# A nanobody interface with the bacterial toxin RelE

A loop phenylalanine, surrounded by binder side chains, distinguished this site on the bacterial addiction module toxin RelE. Structures and outcomes alike were predicted from models of the interface, not measured.

Target sequence: MKNFGKKQKNMPKIFWKNSVLRDIKNIDTKMQNSIRKIVENEIASNPNKGKPLKGFFNKCYSYRIGNYRIIYTAVHDGILILRVGHRKDVYRE

Starting nanobody: EVQLVESGGGLVQAGESLRLSCAASGSTSDILSMGWYRQPPGKQREGVAAIIISGSTTYAESVKGRFAISKANAKNTVYLQMNSLRPEDTAVYYCKVLSGFRFYWGQGTQVTVSS

Predicted starting complex, target first:
């Protein structure tokens, strides 16, 4: 259980799907740096900062940064980044 | 695009079991989660179970302990084992998949549980 998002001890591990690392390289360098900082400083320390997806897929979270979204989930000892994508590719049903 | 095909539905007696399968094909490399919804006669579609690629699961309260969701990653297939079926489980069961940022639906498979 998270207790207030305080950073006091060991940081949670950050895992990235290989496909995400390739997709990030197609994004401009400023946004790449912003995404890495958000993951490291905001999401890893407090995975609840993103919004859970609606319905039964609610163990996946979405975090917005500019025109991009980061999809991630909690895992045993950290977080797993599942997708980074532009808003035009998001929320199709 | 992702195409979904459900199978395993049918007519059974209360107390019996069924196993549903949903096979995903097409652009499946970005599948992040798979799950099952159902639409009982005359009612709105409701969530049943979901599994994310990390293995974590979610179940509707009405099916906990009776239904089990699992996946075969190599086959891009999700299963729903339905035990101790009741007449109120009668519904069209739909596979739903999150791939990339889009949700995809199957066409559904009928499950009918008679008393």
């Amino acid at each position: 259980m998270k207790n207030f998002g305080k950073k006091q001890k060991n940081m949670p591990k950050i895992f990235w799907k290989n496909s995400v690392l390739r997709d990030i390289k197609n994004i401009d360098t400023k946004m790449q740096n912003s995404i890495r900082k958000i993951v490291e400083n905001e999401i890893a320390s407090n995975p609840n900062k993103g919004k859970p997806l609606k319905g039964f897929f609610n163990k996946c979270y979405s975090y917005r940064i500019g025109n991009y979204r980061i999809i991630y989930t909690a895992v045993h000892d950290g977080i797993l980044i599942l997708r980074v994508g532009h808003r035009k590719d998001v929320y199709r049903e | 695009e992702v195409q979904l095909v459900e199978s395993g539905g049918g007519l059974v007696q209360a107390g019996e079991s069924l196993r549903l399968s949903c096979a995903a094909s097409g652009s499946t490399s970005d599948i992040l989660s798979m799950g099952w919804y159902r639409q009982p006669p005359g009612k709105q579609r409701e969530g049943v179970a979901a599994i994310i690629i990390s293995g974590s699961t979610t179940y509707a309260e009405s099916v906990k302990g009776r239904f089990a969701i699992s996946k075969a990653n190599a086959k891009n297939t999700v299963y729903l084992q339905m035990n101790s079926l009741r007449p109120e489980d009668t519904a069209v069961y739909y596979c739903k998949v999150l791939s990339g940022f889009r949700f995809y639906w199957g066409q559904g498979t009928q499950v009918t549980v008679s008393s």

That residue, target Phe57, lay against the nanobody's first and third binding loops (CDR1 and CDR3), while its neighbor Phe56 met CDR2 and the framework. Numbering ran sequentially along each chain. Every change was made in the nanobody, on the best design so far, called the baseline.

## Contacts across the binding loops

Trial 1 changed Leu32 to Phe, Ile53 to Val, Thr58 to Lys and Tyr59 to Trp. The first two had rested on target Leu82, while Thr58 and, marginally, Tyr59 met target Phe56. Predicted affinity fell sharply, and the variant could not be placed reliably, so no single cause emerged.

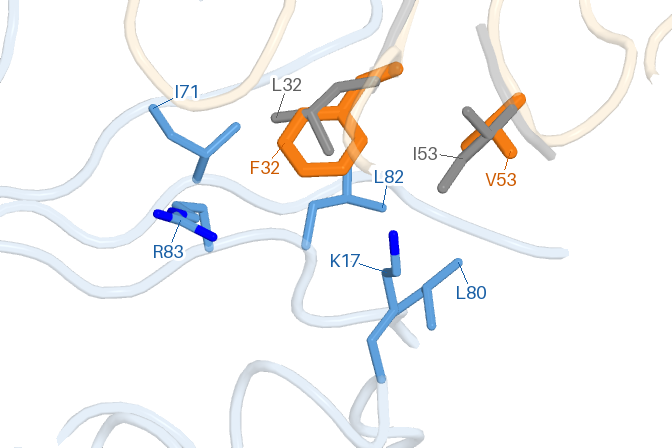
Leu32 to Phe and Ile53 to Val near target Ile71 and Leu82, with old side chains gray, new ones orange and target residues blue. Each close-up shows one of several predicted models, with close polar atoms joined by dashes; the text counts only contacts that most of the models share.

Trial 2 paired Ser33 to Thr with Arg102 to Trp. The serine had lain against target Phe57, and the arginine had grazed target Arg92. The pair scored far below the baseline. No dependable pose emerged, though added bulk at either position may have been responsible.

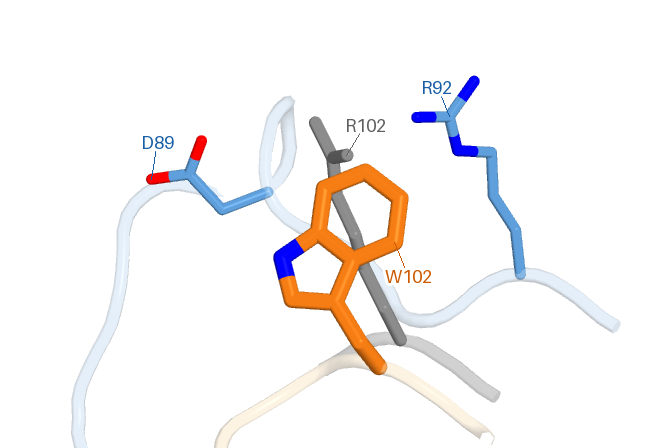
Arg102 to Trp beside target Asp89 and Arg92.

Trial 3 changed Ala50 to Tyr and Phe101 to Glu. Ala50 had contacted target Phe56. Phe101 had nestled among target Arg69, Ile71, Arg83, Val84, Gly85, Asp89 and Val90, sharing a backbone hydrogen bond with Tyr91. The calculation strongly disfavored the variant and left its placement uncertain. A carboxylate plausibly suited that partly nonpolar pocket poorly, and tyrosine may have crowded Phe56.

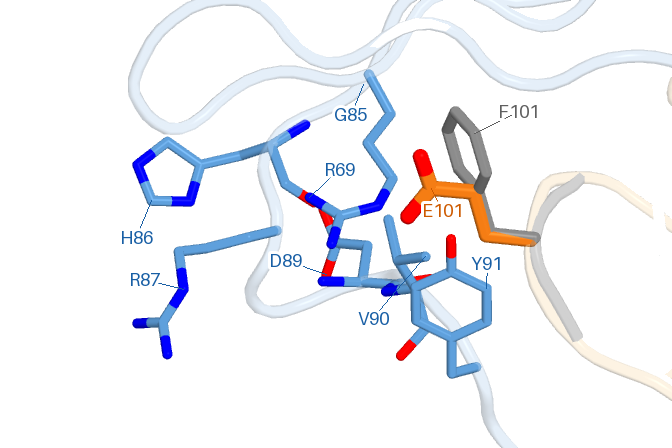
Phe101 to Glu, overlaid on the earlier pose, near target Arg69, Asp89 and Val90.

Trial 4 changed only Arg102 to Gly, at the glancing contact with target Arg92. Computed binding went down, and the pose was unresolved. So light a contact hardly explained the loss; glycine may instead have made CDR3 too flexible.

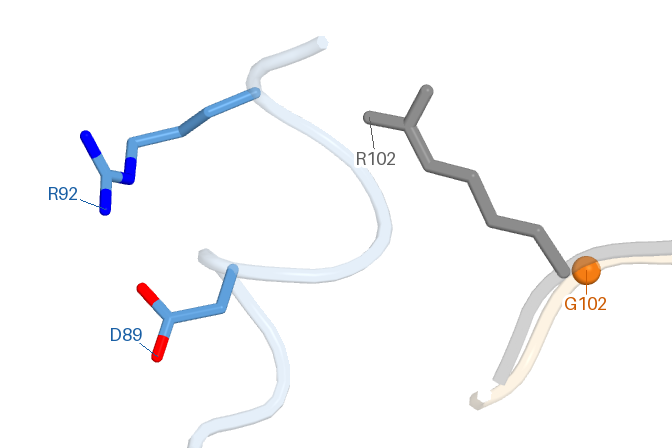
Arg102 to Gly beside target Asp89 and Arg92.

Trial 5 combined Ile31 to Ser, Ile52 to Met, Ser54 to Asn and Phe101 to Leu. Ile31 had lacked a steady partner, Ile52 had met target Lys59, Cys60 and Thr73, Ser54 had skimmed target Thr73 through Val75, and Phe101 had occupied its pocket. Predicted affinity decreased greatly, without a trustworthy pose. Leucine perhaps underfilled the pocket, but its effect was not isolated.

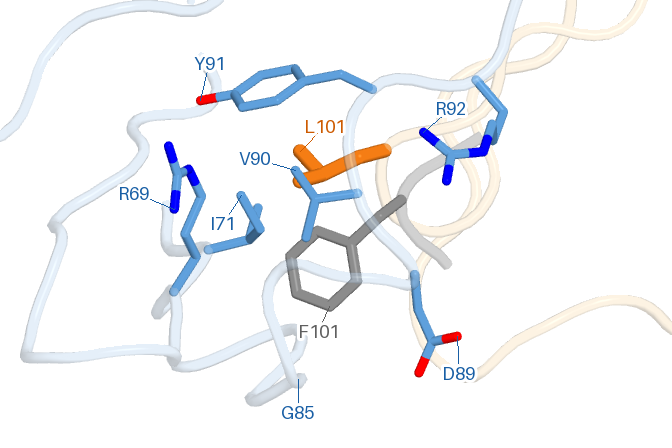
Phe101 to Leu, overlaid on the earlier pose, near target Arg69, Ile71 and Val90.

## CDR2 and its surroundings

Trial 6 changed Met34 to Trp and Ile52 to Trp. The methionine had brushed target Phe57, and the isoleucine had spanned target Lys59, Cys60 and Thr73. Computed binding went down steeply. The complex had no clear arrangement, possibly because the large indole rings lacked room.

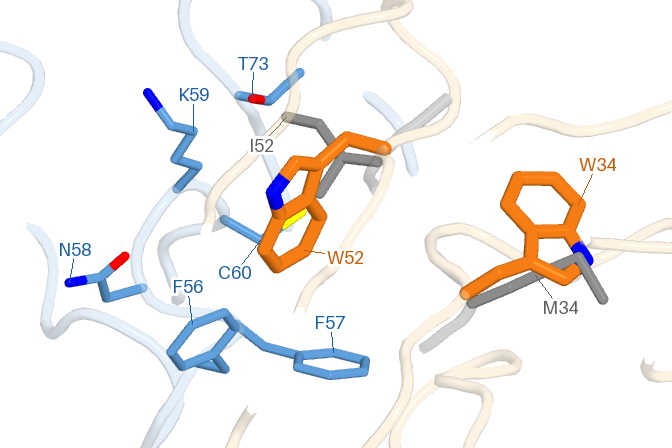
Ile52 to Trp and Met34 to Trp near target Phe57, Lys59 and Thr73.

Trial 7 joined Ala50 to Tyr, at the contact with target Phe56, and Ser56 to Trp, where serine had just reached target Lys59. This design scored far below the baseline and gave no reliable pose. Both variants containing Tyr50 had fared badly, suggesting limited space beside Phe56, although neither tested it alone.

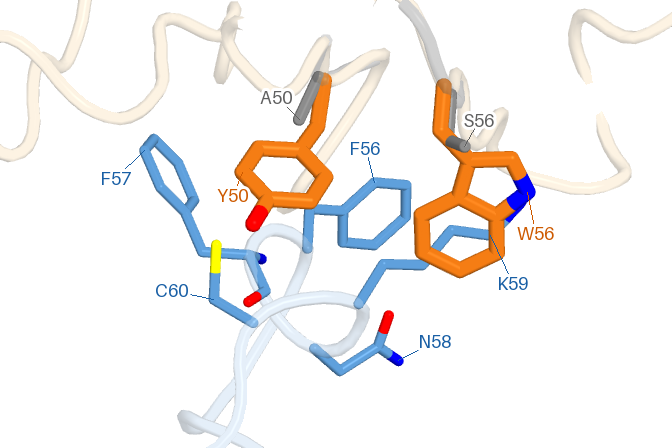
Ser56 to Trp and Ala50 to Tyr, overlaid on the earlier pose, near target Phe56 and Lys59.

Trial 8 changed Ser54 to Thr, where serine had lightly touched target Thr73, Ala74 and Val75. Predicted affinity rose, and Thr54 entered the baseline. It made faint contact with target Thr73, Val75 and Leu80, while binder Ser56 gained a hydrogen bond to target Lys59 and binder Ile52 lost target Cys60. The added methyl may have suited this nonpolar edge or steadied the loop.

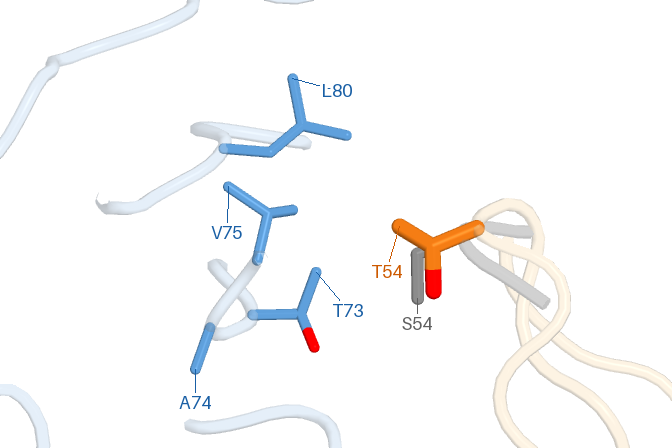
Ser54 to Thr beside target Thr73, Val75 and Leu80.

Trial 9 changed Ile52 to Tyr and Ser56 to Glu, which had supplied packing against target Thr73 and the hydrogen bond to target Lys59, respectively. A large decrease in predicted affinity followed. With the pose uncertain, no salt bridge to Lys59 could be established; the ring at position 52 may have been too bulky.

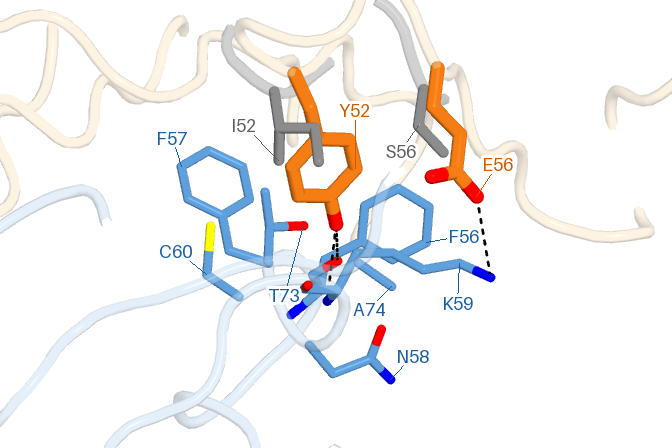
Ile52 to Tyr and Ser56 to Glu near target Lys59, Cys60 and Thr73.

## CDR1 and neighboring contacts

Trial 10 combined Ser29 to Asp, Asp30 to Asn, Ser56 to Ala and Ser99 to Lys. Ser29 had grazed target Lys17, Asp30 had formed salt bridges with target Arg22 and Arg83, Ser56 had hydrogen-bonded to target Lys59, and Ser99 had lacked a stable partner. The variant scored below the baseline. Asn30 hydrogen-bonded to target Ser19 and leaned on Arg83, Ala56 met Lys59, and neither new charge found a lasting contact. The lost polar interactions may have gone uncompensated in this combination.

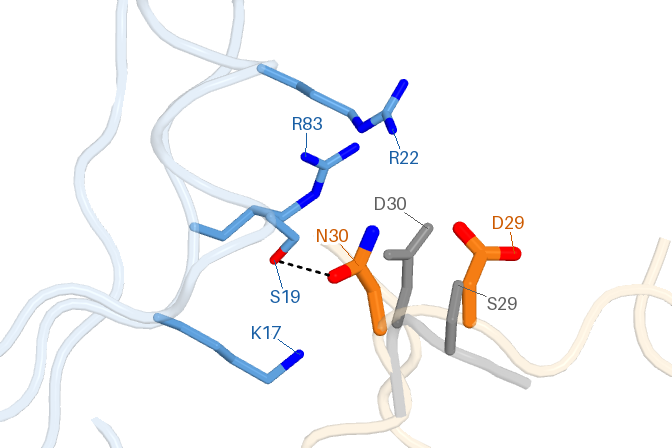
Asp30 to Asn and Ser29 to Asp near target Lys17, Ser19, Arg22 and Arg83.

Trial 11 changed Met34 to Ile, Ile53 to Leu, Thr54 to Leu and Leu98 to Ile. Leu98 and, faintly, Met34 had contacted target Phe57; Ile53 had met target Lys17 and Leu82, and Thr54 had skirted the target's Val75 edge. Predicted affinity fell steeply, leaving no credible pose. Side-chain shape probably mattered, since all the replacements were hydrophobic.

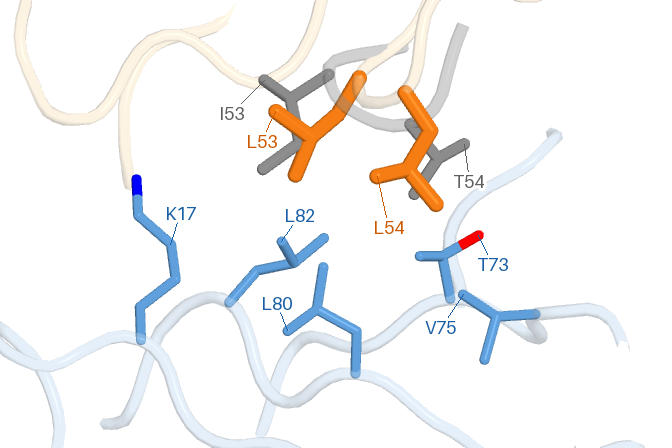
Ile53 to Leu and Thr54 to Leu near target Lys17, Val75 and Leu82.

Trial 12 paired Asp30 to Asn, at the salt bridges to target Arg22 and Arg83, with Ser33 to Ala, against target Phe57. The calculation strongly favored the pair, and both were carried forward. Asn30 only brushed target Ser19 and Arg83, Ala33 stayed against Phe57, and binder Ile52 regained target Cys60. Removing a hydroxyl beside the aromatic ring may have lowered the cost of shedding water, but neither change was tested alone.

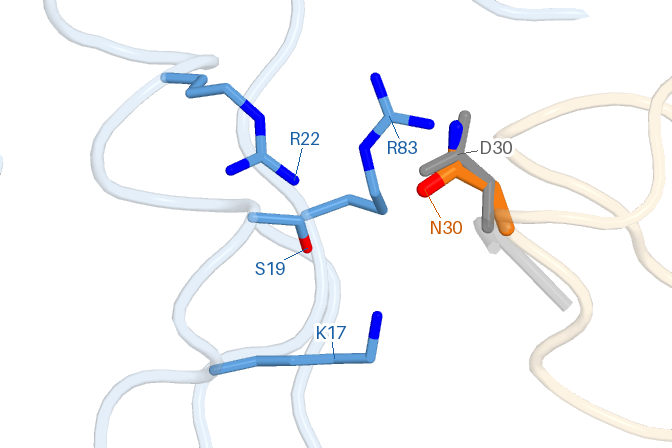
Asp30 to Asn near target Ser19, Arg22 and Arg83.

## Around the target's phenylalanine pair

Trial 13 changed Gly35 to Trp, where glycine had only just reached target Phe57. Computed binding went down sharply, and the nanobody found no well-defined position. The missing side chain had probably left space needed by Phe57 or by the nanobody's own core.

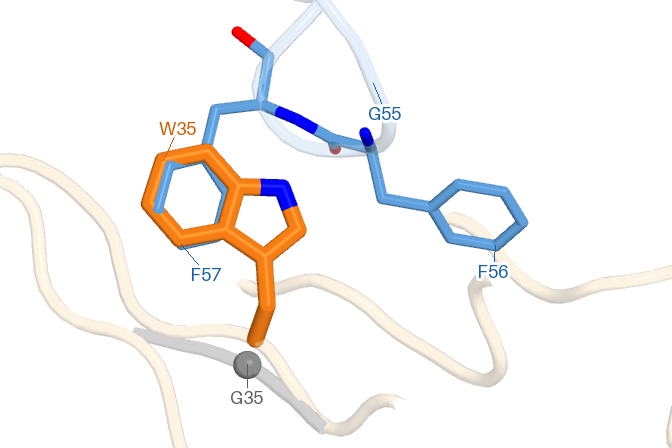
Gly35 to Trp, overlaid on the earlier pose, near target Gly55, Phe56 and Phe57.

Trial 14 changed Ala33 to Val and Thr58 to Tyr, at contacts with target Phe57 and Phe56, respectively. The result scored far below the baseline. Val33 retained Phe57, while Tyr58 lay against target Phe56 and Lys59 and hydrogen-bonded to the Phe56 backbone. However, binder Ile52 lost target Thr73, and binder Thr57 lost its backbone hydrogen bond to Lys59. The larger residues may have gained local contacts by displacing CDR2.

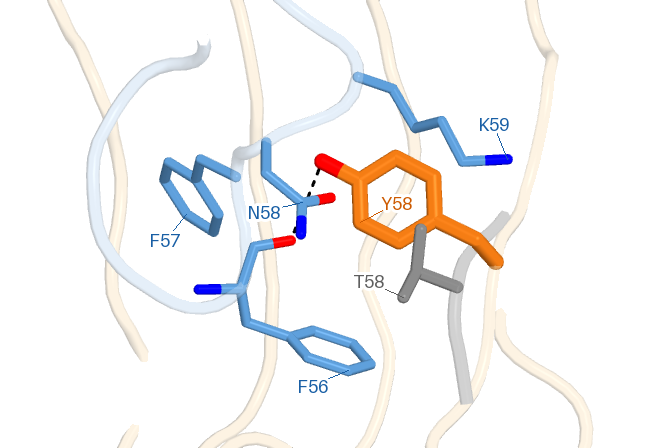
Thr58 to Tyr beside target Phe56, Phe57 and Lys59.

## The CDR2 and CDR3 surfaces

Trial 15 combined Ile53 to Trp, Ser56 to Ala, Gly100 to Ser and Arg102 to Asn. Ile53 had rested on target Lys17 and Leu82; the others had grazed target Lys59, Arg83 and Tyr91, respectively. Predicted affinity increased, making this the baseline. Trp53 kept the isoleucine's partners and added target Leu80, while Ala56 settled against Lys59. Ser100 hydrogen-bonded to Arg83, and Asn102 lay against Tyr91, hydrogen-bonding to its backbone. Together these gains apparently outweighed the loss of binder Thr57's backbone bond to Lys59.

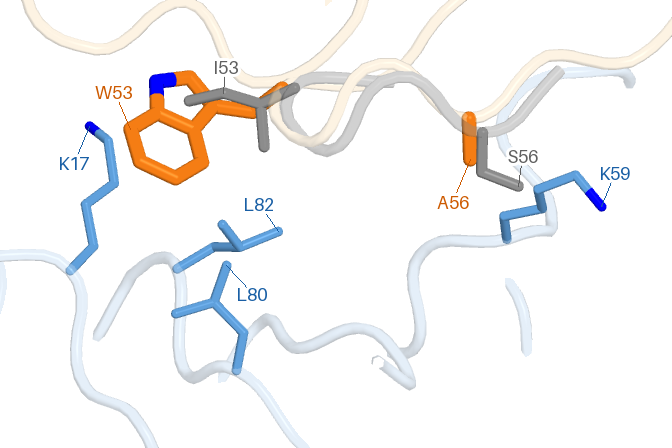
Ile53 to Trp and Ser56 to Ala near target Lys17, Lys59, Leu80 and Leu82.

Trial 16 changed Ile52 to Asp, Thr57 to Glu, Lys96 to Trp and Asn102 to Ser. Ile52 had contacted target Lys59, Cys60 and Thr73, and Thr57 had brushed Lys59. Lys96 had flanked target Phe57 and formed a salt bridge with Glu93, while Asn102 had engaged target Tyr91. The variant was heavily disfavored by the calculation, and its pose remained doubtful. Losing both nonpolar packing and a charge pair was a plausible cause.

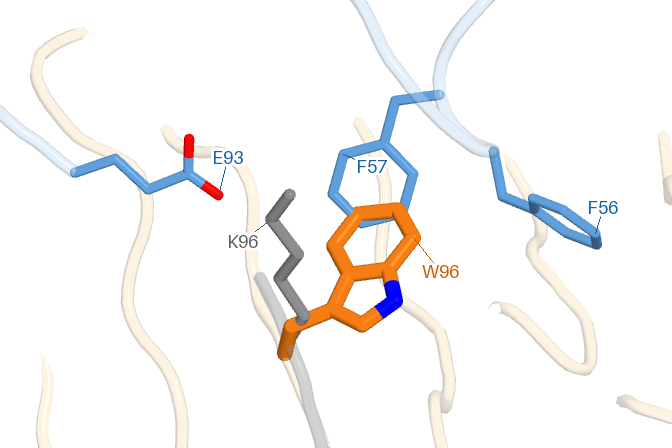
Lys96 to Trp, overlaid on the earlier pose, near target Phe56, Phe57 and Glu93.

Trial 17 changed binder Gly55 to Asp, at a position without persistent target contact. Predicted affinity was essentially unchanged, and the baseline kept glycine. Aspartate likewise found no partner and probably faced solvent, although binder Ile52 lost contact with target Lys59.

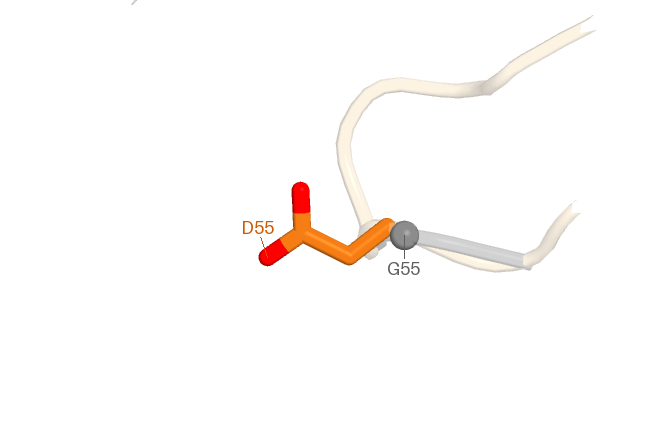
Gly55 to Asp, with no target residue close enough to be drawn.

Trial 18 combined Asn30 to Thr, Leu98 to Pro, Asn102 to Gly and Phe103 to Ile. Asn30 had skimmed target Lys17, Ser19 and Arg83, and Asn102 had bonded to target Tyr91. Leu98 and Phe103 had pressed against target Phe57, the latter also against Glu93. Predicted affinity fell far, and no dependable arrangement emerged. Proline and glycine may have distorted CDR3 while the packing around Phe57 thinned.

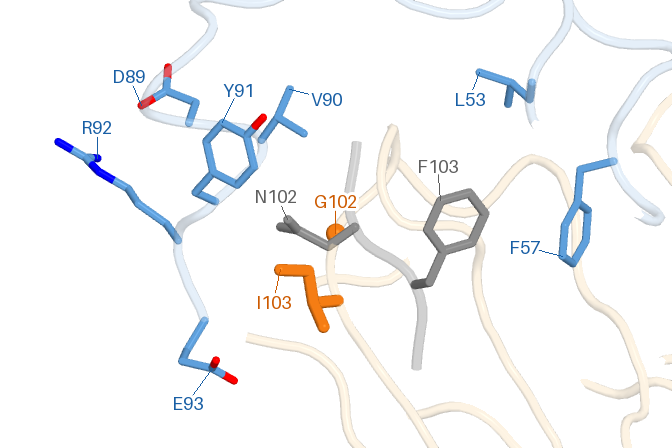
Phe103 to Ile and Asn102 to Gly near target Phe57, Tyr91 and Glu93.

## The whole interface

The best design came from trial 15 and scored far above the start, with a confidently predicted interface. It carried Asn30, Ala33, Trp53, Thr54, Ala56, Ser100 and Asn102.

Final nanobody: EVQLVESGGGLVQAGESLRLSCAASGSTSNILAMGWYRQPPGKQREGVAAIIWTGATTYAESVKGRFAISKANAKNTVYLQMNSLRPEDTAVYYCKVLSSFNFYWGQGTQVTVSS

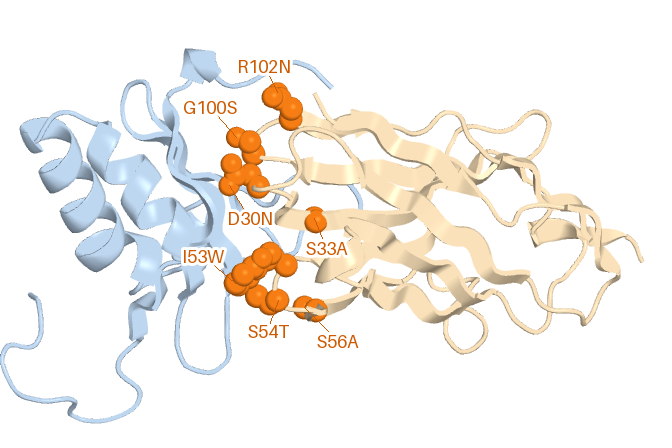
The final complex, with the target pale blue, the nanobody pale orange and side chains differing from the start as orange spheres.

The predictions favored a close fit around the target's phenylalanines. Binder Ala33, Ala50, Lys96, Leu98 and Phe103 enclosed Phe57, with Lys96 also pairing with target Glu93. Binder Ala50, Thr58 and Ala60 cradled Phe56, whose backbone hydrogen-bonded to binder Tyr37. Aromatic Phe101 filled the pocket by target Ile71 and Val90, and aliphatic Ile52 bridged target Lys59, Cys60 and Thr73.

At the edges, the calculation favored threonine at binder position 54 and, as a group, a broad aromatic at 53, alanine at 56 and small hydrogen-bonding residues at 100 and 102. Salt bridges from position 30 appeared dispensable. The clearest things to avoid were tryptophan at 35 and glycine at 102, each tested alone. Combined changes also argued, less directly, against added bulk at 33, 50, 52 or 58 and against replacing Lys96, Leu98, Phe101 or Phe103.